Designing a Minibinder Against an ECF Sigma Factor

How does a small protein grip a surface that mixes oily side chains with charged ones? Nonpolar groups favor burial, while charges and amides give up water reluctantly unless offered a partner. A helical site on an ECF-subfamily RNA polymerase sigma-70 factor from Salegentibacter poses this problem. All structures and binding outcomes here are predictions, with no measured affinities behind them.

The target sequence, possibly one domain of the protein: MTDKDFSKALKEGNRQAYGRLFEKYYQPLCAFIKPYTRDWDTAKEIVQSAFITIWQKRESLDIDTSLKSYLYKTAYNSFLQMQRRKKKQEKLSHRLKEEALRAEIEIDEELQERKIKKLREVIEDLPIRCKQVLKLKQQGYKYREIAEKLELSVKSVESQMRIAYQKIREEFEDDPSFFIIVLQTLPLLDEE

The starting binder, 63 residues long: SLLKKFGFDPKTATADQFGEVMAMYADLLGDEDNGLSDEEKKELRKEMIQLMDEFIEERRKKQ

Predicted complex (target, then binder):
């Protein structure tokens, strides 16, 4: 069956042609998508979405169009849509679980190393009181313990931490997700 | 699955029979007004992939 024969049959709603399309193109499409996703399960989901799309939009098929080319383009577009949904879901998940956020960090290690180096530079440039409080917090001390060590009130320690976070936030205004990572590496401000 | 209870087996199905089943799944998944929940659609997608894997596995063995 030629591509022109497939296109005509699909446009007419021929379900047997749809099954033969799966038989011919499912594995090649998965192999085509696999390098973009790095795992077979994700590649199968994308290829499935492409086959669902071509069936749902079958009445719009141009009989003279290469069905192979259309199917491969549709699979690649499905991958792009998955990538957009993944980025959108990450933004909507500001109630992030630490595990999901750490997976994002591991994927882009070189960029994260540069951001960590910049973060250390920002911390070293903080006012002396802010820096002292922040460094003790990074060592795992609670605010009460920091207050005792620095001979400050707990309220002063809280104020210095807010100043430190504000200055760090200002430096990373164009990357709010990285600021969330910084918060995950420090104890929460509202706990003892 | 439910399909095996009605006599469909992806391991023995012809490409024509498989196409009938895949078209049914694609129709169900494409209909926004059929009353299926997101969870039910997710389950149908999993079933569809499993059927695809079984169908293709058997054809690979015969080649």
């Amino acid at each position: 069956m030629t591509d022109k024969d497939f296109s005509k049959a699909l446009k007419e709603g021929n379900r047997q042609a749809y099954g033969r399309l799966f038989e011919k193109y499912y594995q090649p499409l998965c192999a085509f998508i696999k390098p973009y996703t790095r795992d077979w399960d994700t590649a199968k989901e994308i290829v499935q979405s492409a086959f669902i799309t071509i069936w749902q939009k079958r009445e719009s098929l141009d009989i003279d169009t290469s069905l192979k080319s259309y199917l491969y383009k549709t699979a690649y577009n499905s991958f792009l849509q998955m990538q957009r949904r993944k980025k959108k879901q990450e933004k909507l998940s500001h109630r992030l679980k630490e595990e999901a956020l750490r997976a994002e960090i591991e994927i882009d290690e070189e960029l994260q190393e540069r951001k960590i180096k910049k973060l250390r530079e920002v911390i070293e440039d903080l006012p002396i009181r802010c820096k002292q409080v922040l460094k003790l917090k990074q060592q795992g001390y609670k605010y009460r313990e920091i207050a005792e060590k620095l001979e400050l009130s707990v309220k002063s320690v809280e104020s210095q931490m807010r100043i430190a976070y504000q200055k760090i936030r200002e430096e990373f205004e164009d990357d709010p997700s990285f600021f969330i990572i910084v918060l995950q590496t420090l104890p929460l401000l509202d706990e003892e | 699955s439910l399909l095996k209870k009605f006599g469909f087996d992806p391991k023995t199905a012809t490409a024509d029979q498989f196409g009938e089943v895949m078209a049914m799944y694609a129709d169900l998944l494409g209909d926004e007004d059929n009353g299926l929940s997101d969870e039910e659609k997710k389950e149908l997608r999993k079933e569809m992939i499993q059927l695809m894997d079984e169908f293709i596995e058997e054809r690979r063995k015969k080649q």

The binder meets the site with its second and third helices. Each variant is compared with the reference, the best design so far, which at first is the starting binder. Edits always name binder residues.

What happens with D53→E and I56→E, both in the third helix? Together they are predicted to stabilize the complex, and the variant becomes the reference. E53 keeps the aspartate's hydrogen bond to target Y26 and salt bridge to target K44. E56 still rests against target Y26 but gives up the isoleucine's contact with target Q27. Glutamate's longer reach may suit this polar edge, though neither edit can be credited alone.

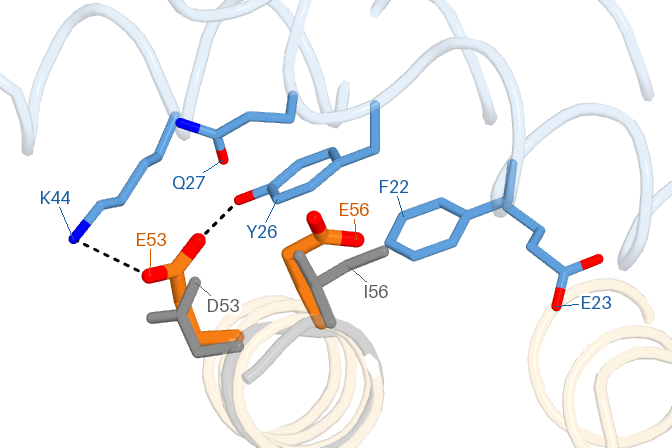
D53→E and I56→E near target Y26, Q27 and K44, with old side chains gray, new ones orange and target residues blue. The close-ups each come from a single predicted structure, whose polar contacts are dashed; the discussion ignores those that don't recur across predictions.

How do A15→W in the second helix and G30→S in a loop fare? The pair is predicted to destabilize the complex. Tryptophan keeps alanine's contacts with target R20 and E23, adds a hydrogen bond to the latter and reaches target F22, while serine presses closer to target Q56. But the binder shifts, and its A26 loses a backbone hydrogen bond to target Q56. Making room for the large ring may cost more than it returns.

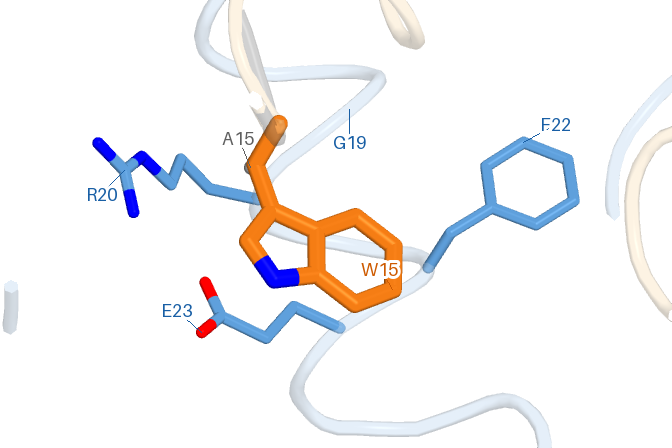
A15→W beside target R20, F22 and E23.

What about D16→S with M22→I, both in the second helix? Destabilization is predicted. Serine stays against target Q16 but, being uncharged, cannot keep aspartate's salt bridge to target R20. Isoleucine retains methionine's contact with target Y18 but misses target F22, and binder E20 loses its hydrogen bond to target Q16. Polar and nonpolar losses could both contribute.

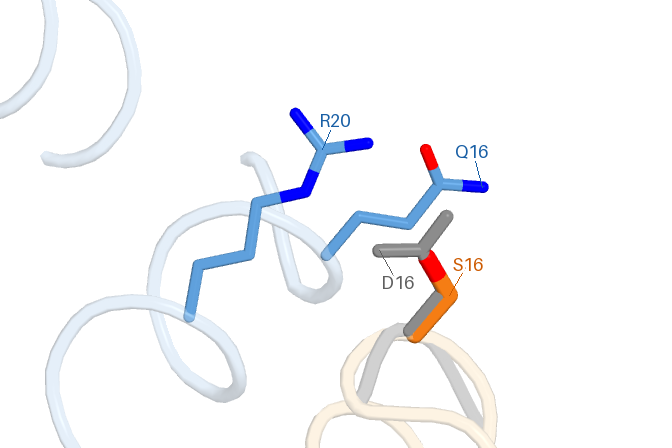
D16→S beside target Q16 and R20.

Suppose the edits are G30→Y and, in the third helix, M48→V? These are predicted to destabilize the complex greatly. Tyrosine leans on target Q56, which glycine only grazed. Methionine lay against target Q48 and I52, whereas valine merely brushes the glutamine, probably because it is too short. The binder also moves, parting its M22 from target F22.

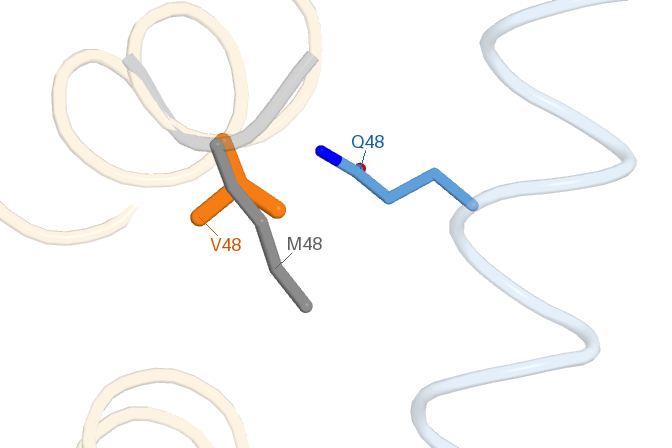
M48→V near target Q48, with the old binder laid onto the new pose.

What follows from G19→V in the second helix and E53→F? The prediction is a strongly destabilized complex, with no reliable placement of the binder, so only the old contacts offer clues. Binder G19 sat just off target R15, Y18 and G19, where valine may not fit. Phenylalanine can supply neither glutamate's hydrogen bond to target Y26 nor its salt bridge to target K44.

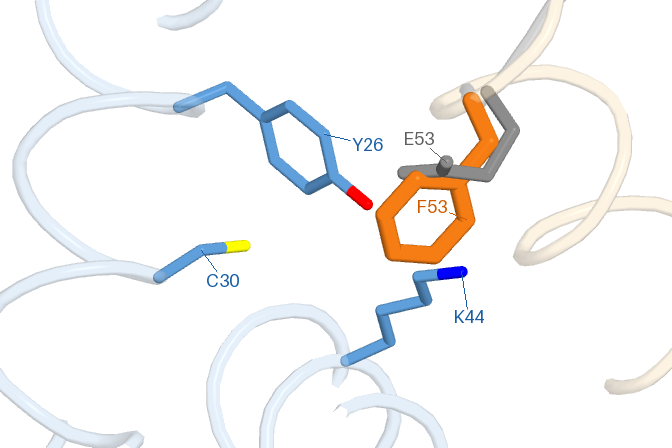
E53→F near target Y26, C30 and K44, with the variant laid onto the earlier design's pose.

And M22→I paired with M48→W? A large destabilization is predicted. Isoleucine this time touches both target Y18 and F22, and tryptophan meets target Q48 and I52, just as the methionines did. Binder I49 loses touch with target E45, but the contacts hardly explain so large a change. Perhaps flexible methionine fits these surfaces better than branched or rigid side chains.

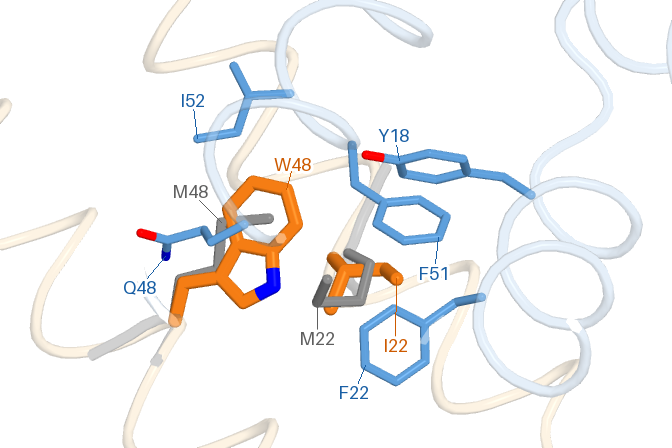
M48→W and M22→I among target Y18, F22, Q48 and I52, with the old binder laid onto the new pose.

Where do D27→V in the second helix and R59→Y in the third lead? They are predicted to destabilize the complex markedly. Aspartate formed a salt bridge with target R15 and a hydrogen bond with target W55; valine only skims target W55 and Q56. Tyrosine stays against target E23 without arginine's salt bridge. Lost charge pairing is the likely cost.

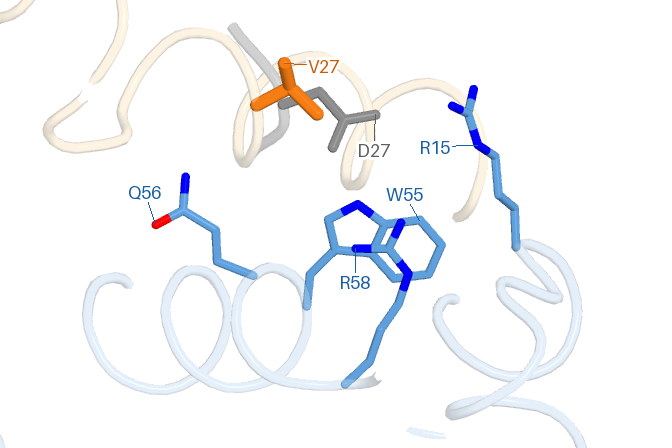
D27→V near target R15, W55 and Q56.

What do F18→M and A26→I do in the second helix? Predicted stability is about unchanged, and the reference stays. Methionine loses phenylalanine's contact with target F22. Isoleucine keeps alanine's contacts with target I52 and W55 and reaches target Y18, but the backbone hydrogen bond to target Q56 gives way to simple contact. As the binder resettles, its E53 gains a hydrogen bond to target Q48 and its R45 loses one. Gains and losses seem to cancel.

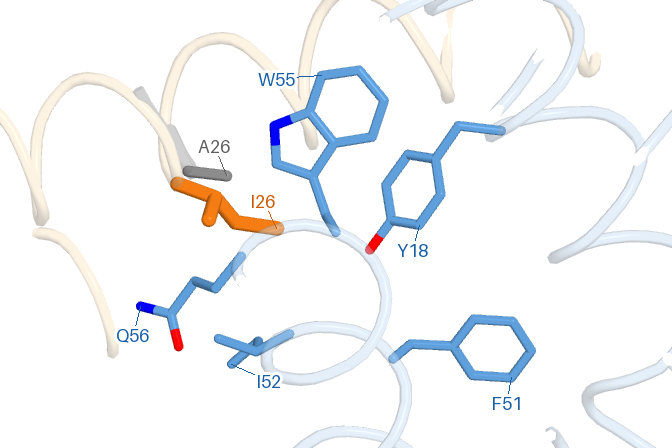
A26→I among target Y18, I52, W55 and Q56, with the old binder laid onto the new pose.

How does the site respond to M22→F and, in the third helix, I49→Y? This variant is predicted to destabilize the complex. Phenylalanine keeps target Y18 but trades target F22 for I52. Tyrosine touches target Q48 while losing isoleucine's contact with target E45. Binder E20 loses its hydrogen bond to target Q16, and binder R60 approaches target K44, a like charge. The rings may be disturbing the surrounding fit.

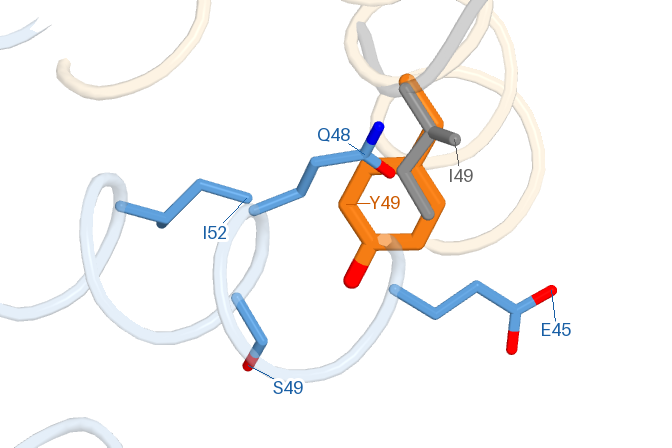
I49→Y near target E45, Q48 and I52, with the old binder laid onto the new pose.

What if the edits are I49→P and E56→L? Severe destabilization is the predicted result. Proline keeps contact with target Q48 but not E45, and leucine lies against target Y26 as glutamate did. The binder changes position, separating its A15 from target E23 and its F55 from target F22. Proline lacks the backbone hydrogen a helix needs, so distortion of the third helix is a plausible cause.

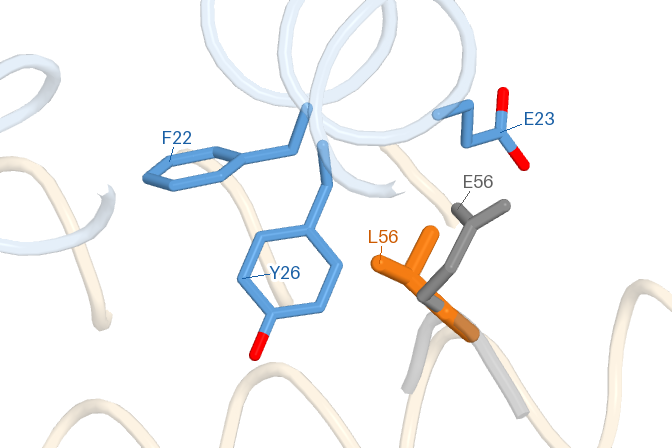
E56→L near target F22, E23 and Y26, with the old binder laid onto the new pose.

What comes of I49→Q with R60→K, also in the third helix? They are predicted to stabilize the complex, and both carry forward into the new reference. Where isoleucine simply touched target E45 and Q48, glutamine hydrogen-bonds to target Y26 and Q48 and contacts target K44. Lysine hydrogen-bonds to target Q27, which arginine scarcely reached. Both edits appear to give polar neighbors suitable partners.

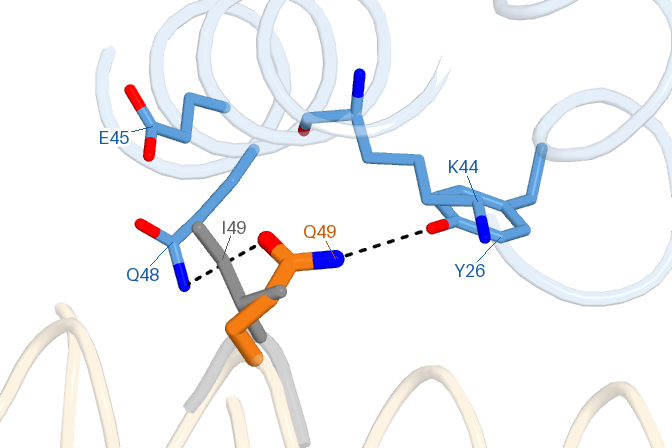
I49→Q among target Y26, K44, E45 and Q48.

How do the loop edits F8→I and G30→S fare? The complex is predicted to be stabilized, making this variant the reference. Position 8 has no lasting target contact before or after, and serine, like glycine, only brushes target Q56. The binder adjusts so that its L29 gains a backbone hydrogen bond to target Q56, while its G35 loses one to target R169. Any benefit seems indirect, and since G30→S also appeared in a destabilizing pair, its own effect is unresolved.

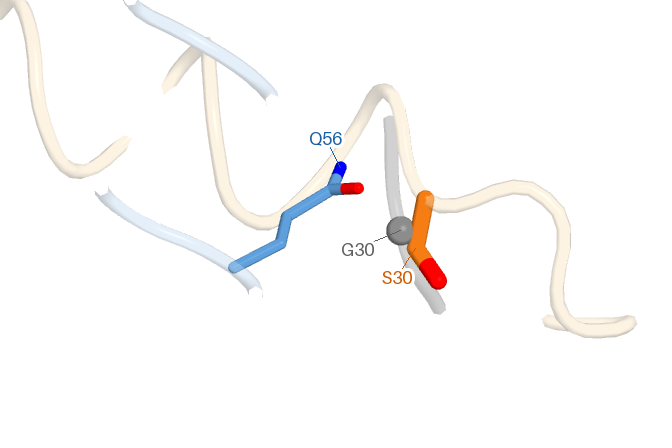
G30→S beside target Q56.

What happens when M22→Y joins R59→Y? They are predicted to destabilize the complex sharply, and no trustworthy bound arrangement emerges. In the reference, binder M22 nestles among target Y18, F22 and F51, and binder R59 lies against target E23. A rigid ring bearing a hydroxyl may suit that aromatic cluster poorly, but R59→Y was also in an earlier strongly destabilizing pair and could be responsible.

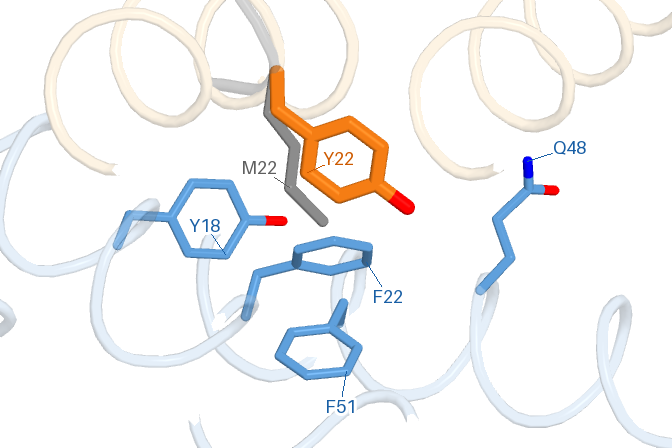
M22→Y near target Y18, F22 and F51, with the variant laid onto the earlier design's pose.

And A15→L with Q49→H? Again a large destabilization is predicted. Leucine touches target R20 and E23, as alanine did. Histidine contacts target K44 but loses glutamine's hydrogen bonds to target Y26 and Q48, so polarity alone seems insufficient. The binder slips, and its A26 and L29 lose their backbone hydrogen bonds to target Q56.

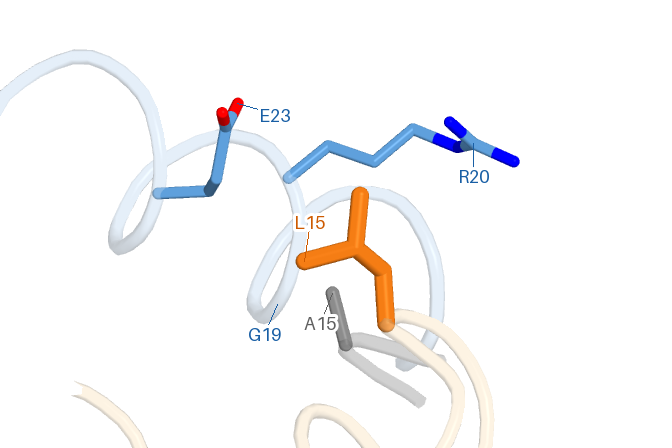
A15→L beside target G19, R20 and E23.

What of E20→K and A23→V in the second helix? This pair is predicted to destabilize the complex substantially. Glutamate lay against target R15 and hydrogen-bonded to target Q16; lysine only touches the glutamine, and its charge may be unwelcome near the arginine. Valine keeps alanine's neighbors, target R15, Y18 and W55, yet may wedge the helix outward: the binder moves, and its M22 leaves target F22 and F51.

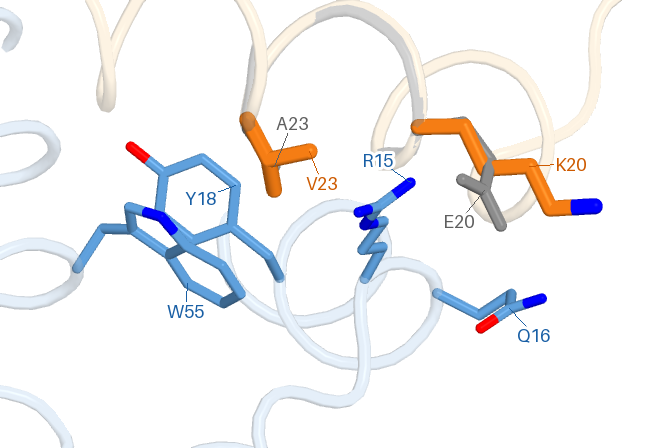
A23→V and E20→K near target R15, Q16, Y18 and W55.

The best design overall carries F8→I, G30→S, I49→Q, D53→E, I56→E and R60→K. It is predicted to form a far more stable complex than the starting binder, and its interface is modelled with confidence.

Its sequence: SLLKKFGIDPKTATADQFGEVMAMYADLLSDEDNGLSDEEKKELRKEMQQLMEEFEEERKKKQ

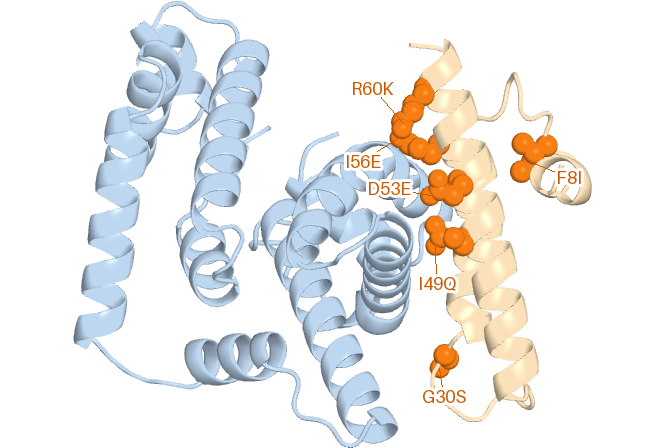
The final complex, with the target pale blue, the binder pale orange and side chains that differ from the start as orange spheres.

What, then, does this target want? Because edits came in pairs, each preference is an inference. The predictions favor flexible, nonpolar methionines at binder position 22, against target Y18, F22 and F51, and at position 48, against target Q48 and I52. Binder F18, M52 and F55 add further cover for target F22. Small residues are favored at binder positions 15, 19 and 23, while position 26 seems to tolerate more bulk.

Around that core, the predictions favor matched polar partners: binder D16 for target R20, E20 for target Q16, D27 for target R15 and W55, Q49 for target Y26 and Q48, and E53 for target Y26 and K44. They also favor keeping binder E56 beside target Y26, binder R59 beside target E23, and the backbone hydrogen bonds to target Q56. They argue against removing or reversing paired charges, replacing methionines 22 and 48 with rings or branched side chains, crowding the small positions, and putting proline in the third helix.